An antibody Fv against a DUF7296 domain-containing protein

The surface this antibody covers on the DUF7296 domain-containing protein from Pseudomonadota is made mostly of loops. It offers acidic side chains, a cysteine-rich stretch with accessible backbone, and a hydrophobic patch flanked by lysines.

Target sequence: MQTSDIAGLRWWHFDQNNSGGYFIDNNTVSHDVFIQARNADEARTKAENIFEPYSEYCTCCGERWCIDPRDDEGSLYPEIYGTPVHQVEKGIFRKSCVLHYHDGLVEKLQYK

Starting design: VH: QVQLQESGPGLVKPSQTLSLTCSFSGFSLSTRDVILGWIRQPSGKGLEWLAYIDYEDDKDYNPSLKSRLTISKDTSKNQVSLKITSVTAADTAVYFCARPQKYYTGYWGQGTLVTVSS VL: DIQMTQSTSSLSASVGDRVTITCRASQRVGKYVAWYQQKPGKAVKLLIYYASRLQSGVPSRFSGSGSGTDYTLTISSLQQEDFATYFCQQSSDLTQTFGQGTKLEIK

Computed backbone of the complex, before any changes:
Amino acid sequence: MQTSDIAGLRWWHFDQNNSGGYFIDNNTVSHDVFIQARNADEARTKAENIFEPYSEYCTCCGERWCIDPRDDEGSLYPEIYGTPVHQVEKGIFRKSCVLHYHDGLVEKLQYK
Amino acid sequence: QVQLQESGPGLVKPSQTLSLTCSFSGFSLSTRDVILGWIRQPSGKGLEWLAYIDYEDDKDYNPSLKSRLTISKDTSKNQVSLKITSVTAADTAVYFCARPQKYYTGYWGQGTLVTVSS
Amino acid sequence: DIQMTQSTSSLSASVGDRVTITCRASQRVGKYVAWYQQKPGKAVKLLIYYASRLQSGVPSRFSGSGSGTDYTLTISSLQQEDFATYFCQQSSDLTQTFGQGTKLEIK
């Protein structure tokens, strides 16, 4: 294992559309999903697997997930608009997130 | 099936409080993740969102107007209300009730004109 | 705040024309752009979301494109019912700003 593999990990932000008029909110996915990976392509592949049970298309509301991350470069830590997720305030469209670590650990956070 | 209908006073005098009601059908505000709110359009100008309220009574207000806005709901009557205090001529607009999704608004009412005039 | 600018306030065209309406963001907004059609006395209609996705029930002559800061709505062959005002909106942040609108008029 090379030290660069650990130092190369970043976070990719995927957010959920409220298809059908609701958000799916459980221990695997929620309003915001962050995936730790070495690059955007790896993050997208992980996202496809994570979102597959929760995918749906609503003719009035569109797809639940955009499979592309919000930023192709990723970030050093999970953040929204520059705010670390532990500091994000709860709002109408923003209630909680789920972090998927590269080693398979999954962490749910409620915003406040 | 989703229907939104605005009701307002038509004419309001300056310095008074403008009160608007949105009556809706085809869904309930007690349903998880349901959101309703208000967008306005001054004559010949662009659209401006005002306030949103959701099923658990969380609220967001447009920061430029927040001090004058109050949004509330009555789930049993299927109504959402907006109050705007201390109105001026700048508050003359068509007011739309809306049901937004996170990144766009798919359901709009037909709008109700409110004129602020002496 | 992120401003959305529609530099053309009014545009004249004939039935059958290809029409392009532009919108520029004051900073990057990514895919988070929507386009709306407004006719007097009627509910506003969503046309395009996520910059390029066509809303259900919207005719395929409508399309959206763009990324970063520059966005367009295109009507490939203008129909009589398409004469209306068109607004863009960004939703990449909490301000959710609308453009000023572009009125499409009969030539």
């Amino acid at each position: 294992m090379q030290t660069s593999d650990i130092a190369g990990l970043r976070w990719w932000h995927f957010d959920q559309n409220n298809s059908g008029g609701y958000f799916i909110d459980n221990n695997t996915v929620s309003h915001d999903v962050f995936i730790q990976a070495r690059n955007a392509d790896e993050a997208r592949t992980k996202a496809e697997n994570i979102f597959e049970p929760y995918s749906e298309y609503c003719t009035c509301c569109g797809e639940r997930w955009c499979i592309d991350p919000r930023d192709d470069e990723g970030s050093l830590y999970p953040e929204i608009y520059g705010t670390p997720v532990h500091q994000v305030e709860k709002g109408i469209f923003r209630k909680s997130c789920v972090l998927h670590y590269h080693d398979g650990l999954v962490e749910k956070l409620q915003y406040k | 099936q989703v229907q939104l209908q605005e009701s307002g006073p038509g004419l309001v005098k300056p310095s008074q409080t403008l009160s608007l009601t949105c009556s809706f059908s085809g869904f309930s505000l007690s349903t998880r993740d349901v959101i309703l709110g208000w967008i306005r359009q001054p004559s010949g100008k662009g659209l401006e969102w005002l306030a949103y309220i959701d099923y658990e009574d969380d609220k967001d207000y447009n920061p430029s107007l927040k001090s004058r806005l109050t949004i509330s709901k009555d789930t049993s009557k299927n109504q959402v209300s907006l109050k705007i205090t201390s109105v001026t001529a700048a508050d003359t607009a068509v007011y739309f009730c809306a049901r937004p999704q996170k990144y766009y608004t798919g359901y709009w009412g037909q709008g109700t004109l409110v004129t602020v005039s002496s | 705040d992120i401003q959305m600018t529609q530099s053309t306030s009014s545009l004249s065209a004939s039935v059958g024309d290809r029409v392009t309406i532009t919108c520029r963001a004051s900073q990057r907004v990514g895919k988070y752009v929507a386009w709306y059609q407004q006719k007097p006395g009627k509910a506003v209609k969503l046309l395009i979301y996520y910059a390029s996705r066509l809303q259900s029930g919207v005719p395929s002559r409508f399309s959206g494109s763009g990324s970063g800061t520059d966005y367009t709505l295109t009507i490939s062959s203008l129909q009589q019912e398409d004469f209306a005002t068109y607004f863009c909106q960004q939703s990449s942040d909490l301000t959710q700003t609308f453009g000023q609108g572009t009125k499409l008029e009969i030539k």

Numbering is sequential along each chain. Binder residues are labelled heavy or light, and unlabelled residues belong to the target. Every structure and binding verdict here is computed rather than measured.

At the start, the heavy chain covers the target's Ile92 and Phe93, pairs acidic residues with Lys90 and Lys95, and reaches Asp15, Asn17 and Asn18. The light chain meets the Thr59 to Arg70 stretch and Tyr81. Each round makes replacements in the template, the best design so far.

1. The binder with heavy R32P+D33G+Y103H is predicted to be comparable to the template. Heavy Pro32 gives up the salt bridge with Asp25, and heavy Gly33 trades contacts with Tyr22 and Phe23 for a backbone hydrogen bond to Asn18. Heavy His103 bonds to Asp15 as the tyrosine did. The template stays, as it does after any tie or loss.

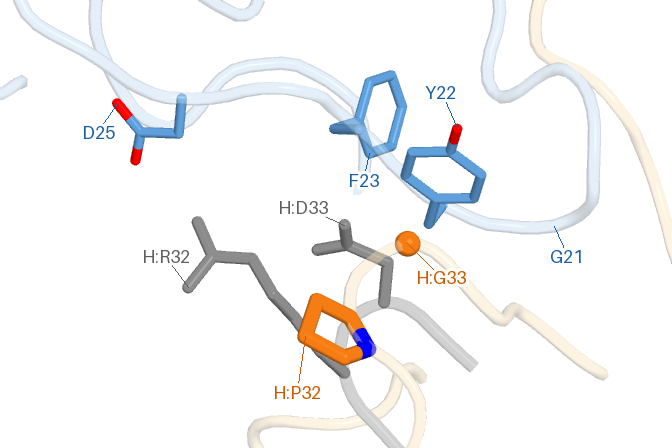
Heavy R32P+D33G beside target Tyr22, Phe23 and Asp25, with old side chains gray, new ones orange and target residues blue. These views use one predicted model apiece and draw its polar contacts as dashes; the description keeps to bonds found in a majority of the models.

2. For heavy R32F + light S56T, the predicted binding outlook is neutral. Light Thr56 hydrogen-bonds to the backbone of Thr59, where serine only rested against that residue. Heavy Phe32 finds no stable partner, and heavy Asp33 lets go of Tyr22 and Phe23. The Asp25 salt bridge again looks dispensable.

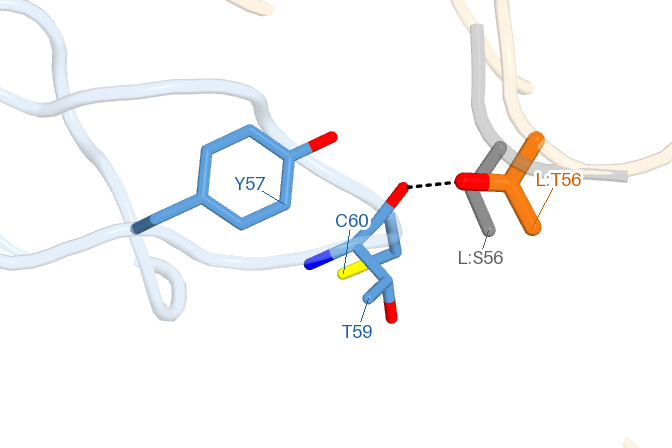
Light S56T beside target Tyr57, Thr59 and Cys60.

3. In the heavy R32P+D33G+Y103H + light R53S variant, modelled recognition of the target is intact. This repeats round 1 while also removing the salt bridge from light Arg53 to Glu63, which suggests that this charge pair contributes little.

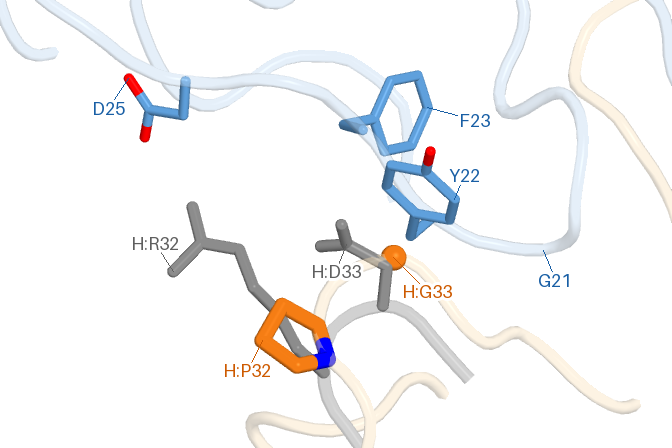
Heavy R32P+D33G near target Gly21, Tyr22, Phe23 and Asp25.

4. Heavy V34T + light D93G leaves the binder about as sticky as before in the prediction. Light Gly93 makes a backbone hydrogen bond to Tyr81, which the aspartate only grazed, while heavy position 34 stays marginal beside Gly21. Neither replacement is kept.

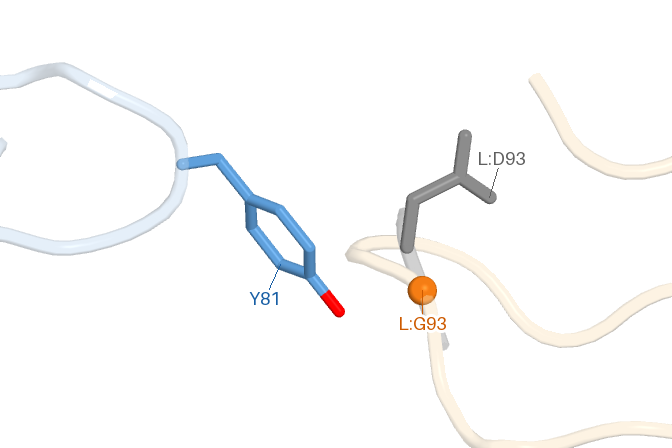
Light D93G beside target Tyr81.

5. With heavy D60L + light S92Y, predicted affinity is gained. Light Tyr92 keeps the serine's backbone bond to Tyr81, adds another to Arg70 and lies against that arginine. Heavy Leu60 gives Ile92 a nonpolar neighbour in place of a carboxylate. Either change could be responsible, and both enter the template.

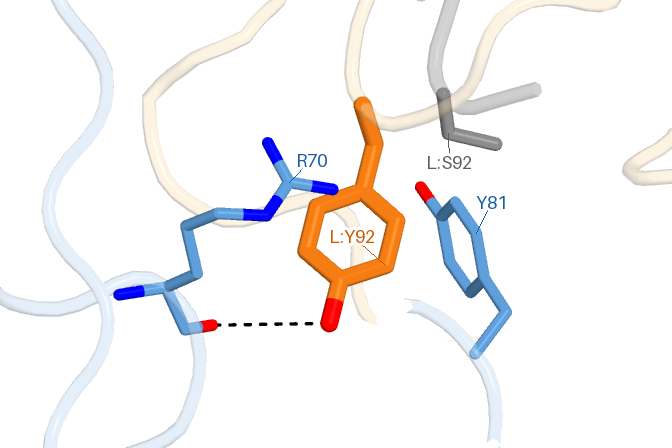
Light S92Y beside target Arg70 and Tyr81.

6. The binder with heavy D58G+Y104K is predicted to be much weaker than the template. Heavy Gly58 loses the salt bridges to Lys90 and Lys95 along with packing against Gly91, whereas heavy Lys104 preserves the bond to the Cys61 backbone. Losing both charge and bulk at heavy position 58 is a plausible cause, though it is not tested alone.

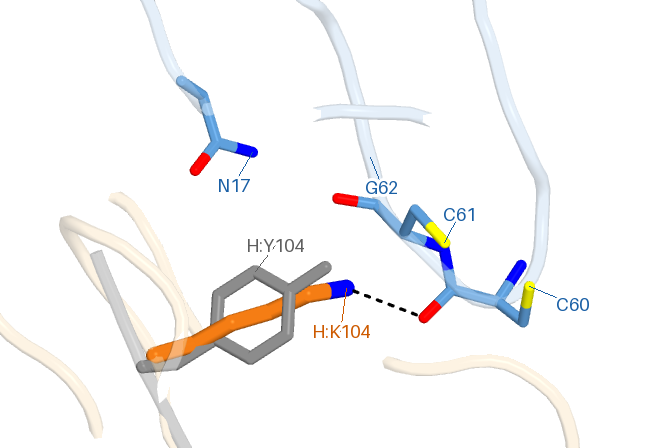
Heavy Y104K beside target Asn17, Cys60 and Cys61.

7. For heavy Y103H+Y104G + light G30K+D93G, the computed outlook is neutral. Heavy His103 adds hydrogen bonds to Asp15 and Asn17, light Lys30 pairs with Asp72, and light Gly93 bonds to Arg94. Meanwhile heavy Gly104 releases Cys61 and light Tyr92 releases Arg70, so gains and losses may cancel.

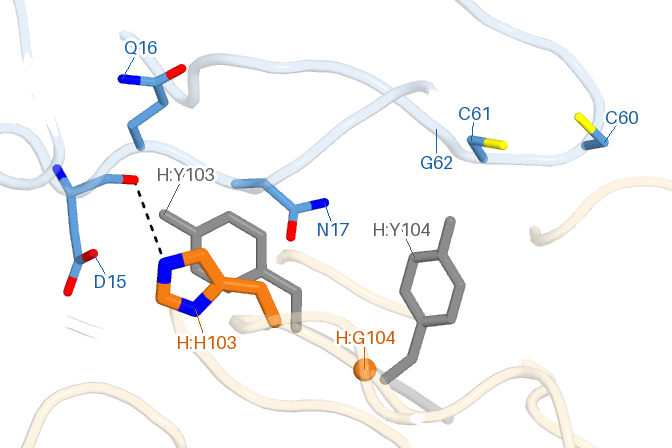
Heavy Y103H+Y104G beside target Asp15, Asn17 and Cys61.

8. In the heavy Y104R + light D93G+L94E+Q96R variant, predicted recognition is better. Heavy Arg104 bonds to the backbone of Cys60 as well as Cys61, a role suited to a long hydrogen-bond donor. Light Gly93 and light Glu94 gain backbone bonds to Tyr81, and light Arg96 settles against Phe93, which glutamine only brushed. The credit cannot be divided, and all four join the template.

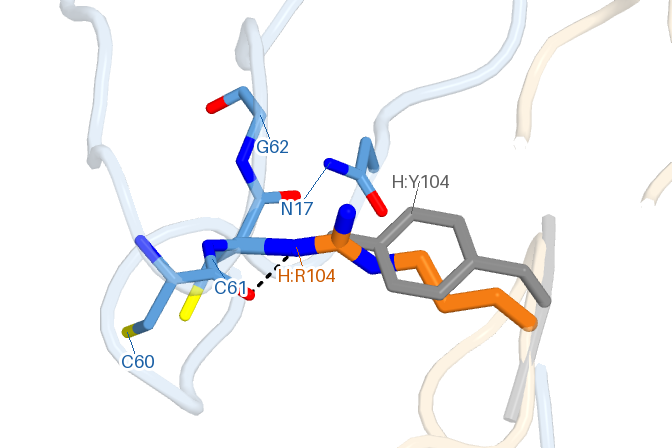
Heavy Y104R beside target Asn17, Cys60 and Cys61.

9. Heavy D33G+Y103H + light V29I makes the modelled binder far less sticky. Heavy Gly33 again exchanges Tyr22 and Phe23 for Asn18, heavy His103 keeps Asp15 but leaves Asn17, and light position 29 remains out of contact. Both heavy replacements are tolerated in round 1, so these contacts do not readily explain such a drop.

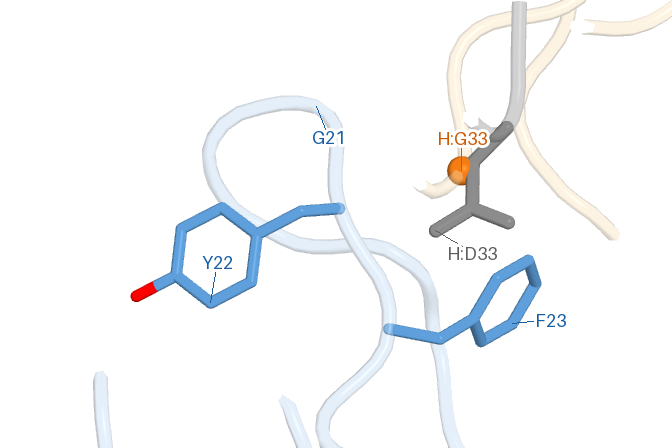
Heavy D33G beside target Gly21, Tyr22 and Phe23.

10. As a result of heavy Y103H+T105V+G106P, computed affinity is gained. Heavy His103 adds packing against Asp15 and a backbone bond to Asn17, while heavy Gln101 and heavy Lys102 also gain bonds to Asn17. Heavy positions 105 and 106 have no lasting target contact before or after, so they may act by shaping the loop. All three replacements are carried forward.

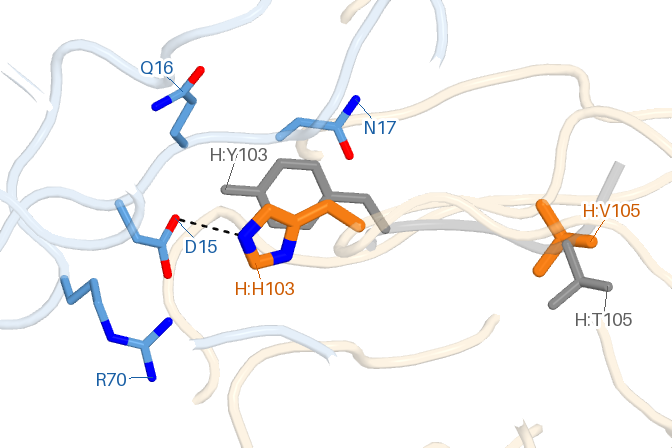
Heavy Y103H+T105V with target Asp15, Asn17 and Arg70.

11. The binder with heavy D33G+E56T + light Y49F is expected to be much weaker than the template. Heavy Gly33 leaves Tyr22 and Phe23, heavy Thr56 loses the salt bridges to Lys90 and Lys95, and light Phe49 lacks the hydroxyl that bonded to Glu63. Separate regions loosen together, so no single replacement can be blamed.

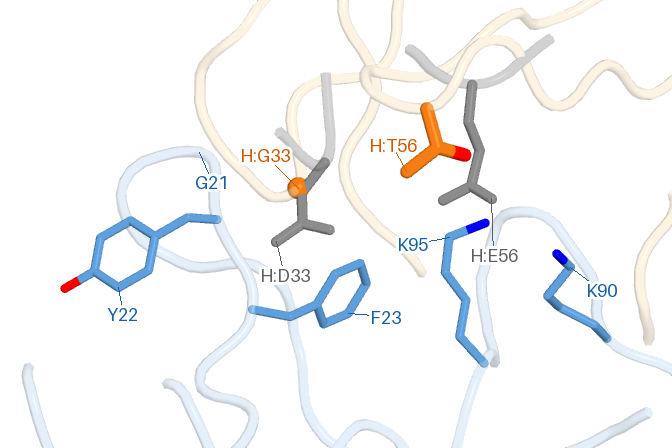
Heavy D33G+E56T with target Tyr22, Phe23, Lys90 and Lys95.

12. For heavy I35F+I53W+K102M+H103Y, the predicted outlook is strongly negative. Heavy Met102 still touches Phe93 but cannot form the lysine's salt bridges with Asp15 and Asp32, a likely cost. Heavy Tyr103 loses the backbone bond to Asn17, heavy Phe35 swaps Ile92 for Phe23, and heavy Trp53 finds no stable partner.

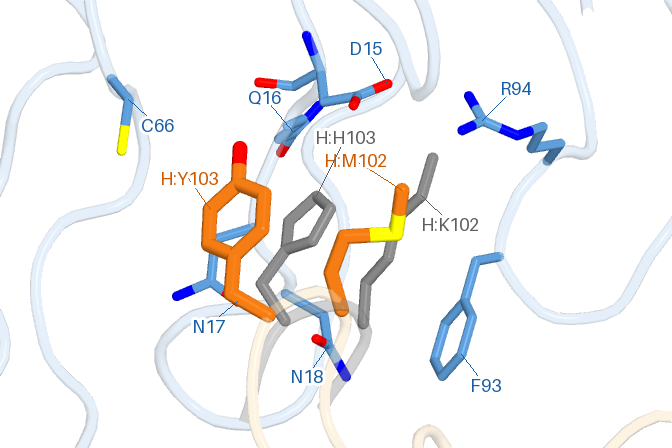
Heavy K102M+H103Y beside target Asp15, Asn17 and Phe93.

13. In the heavy V34L+E56D + light R53H variant, computed recognition is intact. Heavy Asp56, though shorter than glutamate, still pairs with Lys90 and Lys95, suggesting that charge matters more than length here. Light His53 turns the Glu63 salt bridge into a hydrogen bond, and heavy Leu34 only skims Gly21, as valine did.

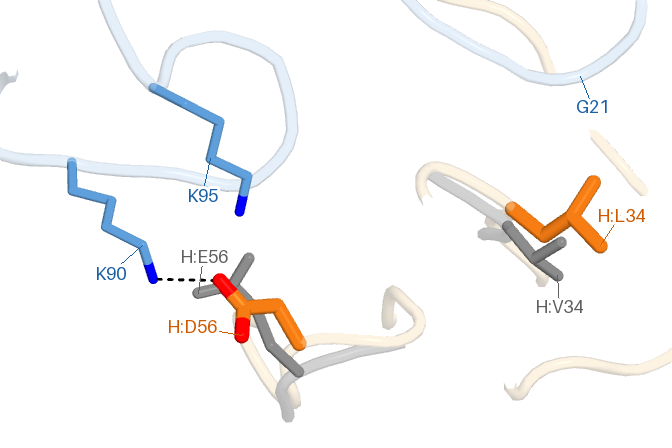
Heavy V34L+E56D with target Gly21, Lys90 and Lys95.

14. Heavy R99T+Q101N + light K31V+Y49H leaves predicted stickiness about the same. Heavy Asn101 retains the bonds to Asn17 and Asn18, and light His49 those to Glu63, so similar polar groups seem to substitute well. Heavy Thr99 loses only a faint touch on Gly21, and light Val31 eases away from Cys66.

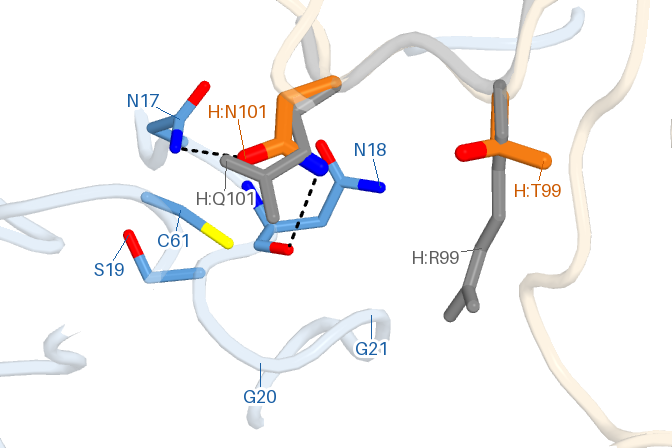
Heavy R99T+Q101N with target Asn17, Asn18, Gly21 and Cys61.

15. With heavy Y52K+D54L + light G93L, much predicted affinity is lost. Heavy Leu54 keeps Ile92 but loses the Lys95 salt bridge, and the neighbouring heavy-chain acids release Lys90. Heavy Lys52 still meets Phe93 but adds positive charge near a basic loop, which may compound the loss. Light Leu93 trades a backbone bond to Tyr81 for packing.

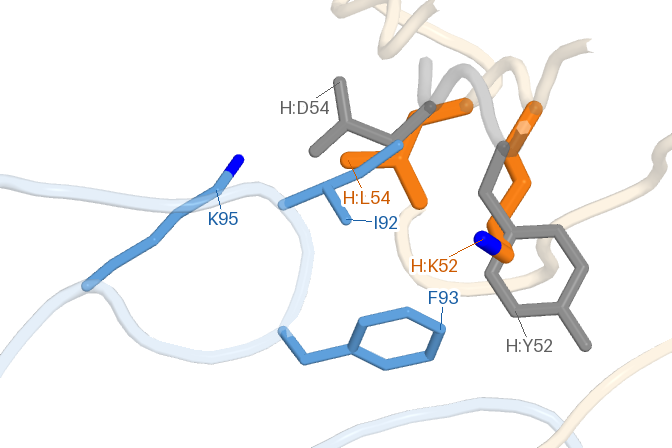
Heavy Y52K+D54L beside target Ile92, Phe93 and Lys95.

16. The binder with heavy D58L+R104F + light K31Y is modelled as comparable to the template. Heavy Leu58 loses its salt bridges but, unlike glycine in round 6, lies against Lys90 and Gly91. Heavy Phe104 exchanges bonds to the Cys61 and Glu63 backbone for contact with Gly62, and light Tyr31 reaches Asp68 as well as Cys66. Packing may offset the lost polar contacts.

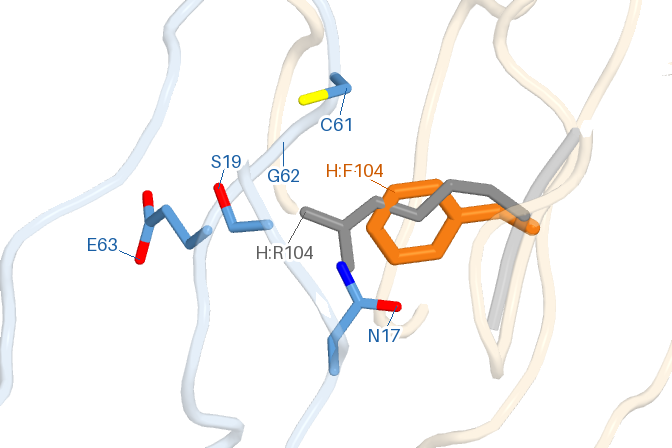
Heavy R104F beside target Asn17, Cys61, Gly62 and Glu63.

17. For heavy Y52W+K102N + light Y92I, the computed outlook is strongly negative. Heavy Asn102 forfeits the salt bridges with Asp15 and Asp32, and light Ile92 loses the backbone bonds to Arg70 and Tyr81, although heavy Trp52 adds contact with target Ile92. As in round 12, the lysine is implicated without being isolated.

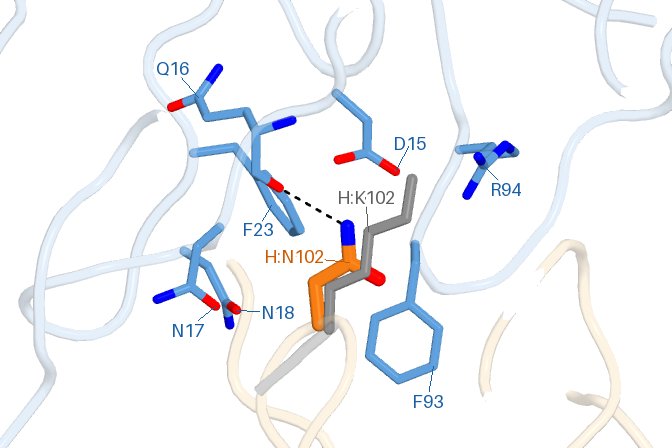
Heavy K102N beside target Asp15, Gln16, Asn18 and Phe93.

18. In the heavy R104Y + light Y92S+G93D+E94L variant, predicted recognition is far poorer. All four restore starting residues. Heavy Tyr104 bonds to Asn17 and Cys61 but not Glu63, light Ser92 no longer lies against Arg70, and of the three light positions only 94 keeps its backbone bond to Tyr81. The displaced residues appear valuable as a group.

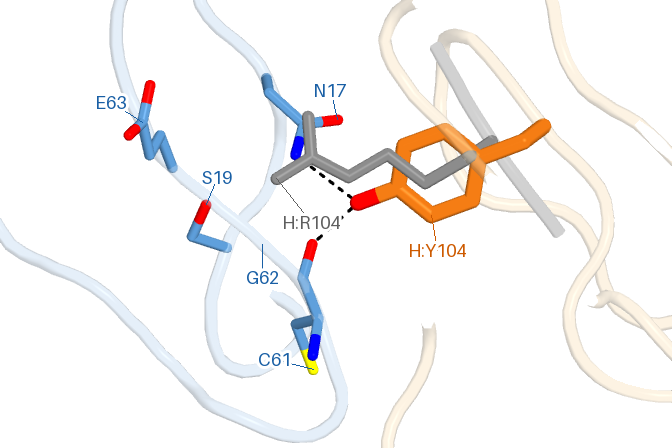
Heavy R104Y beside target Asn17, Cys61 and Glu63.

The best design is the template from round 10, predicted to bind far better than the start. It carries heavy D60L+Y103H+Y104R+T105V+G106P + light S92Y+D93G+L94E+Q96R.

Final design: VH: QVQLQESGPGLVKPSQTLSLTCSFSGFSLSTRDVILGWIRQPSGKGLEWLAYIDYEDDKLYNPSLKSRLTISKDTSKNQVSLKITSVTAADTAVYFCARPQKHRVPYWGQGTLVTVSS VL: DIQMTQSTSSLSASVGDRVTITCRASQRVGKYVAWYQQKPGKAVKLLIYYASRLQSGVPSRFSGSGSGTDYTLTISSLQQEDFATYFCQQSYGETRTFGQGTKLEIK

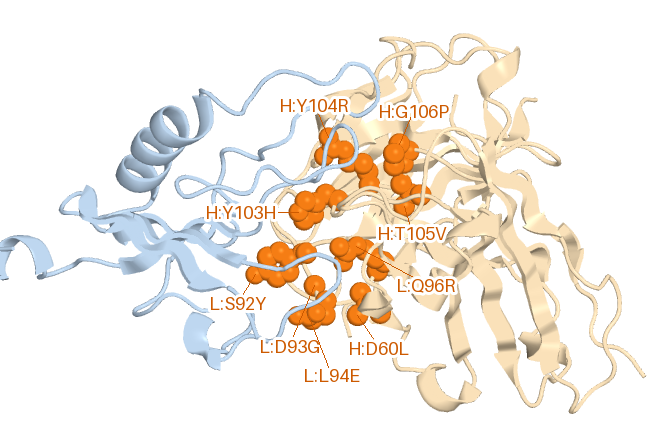
The final complex, with the target pale blue, the binder pale orange and side chains that differ from the start as orange spheres.

What does this target want from a binder? The predictions favor nonpolar or aromatic side chains at heavy 35, 52 and 60 over Ile92 and Phe93, bordered by acids at heavy 54, 56 and 58 facing Lys90 and Lys95. They favor a positive charge at heavy 102 for Asp15 and Asp32, an amide at heavy 101 and histidine at heavy 103 around Asn17, and arginine at heavy 104, followed by valine and proline. On the light chain, they favor a hydrogen-bonding ring at 49 for Glu63, tyrosine, glycine and glutamate at 92 to 94 along Arg70 and Tyr81, and arginine at 96 against Phe93.

Heavy 32 and 34 and light 53 appear tolerant, and packing can seemingly stand in for polar contacts at heavy 58 and 104. The predictions argue against neutralizing heavy Lys102, heavy Asp54 or heavy Glu56, and against glycine at heavy 58 or, in the later templates, heavy 33. Each of these warnings is inferred from replacements made in groups.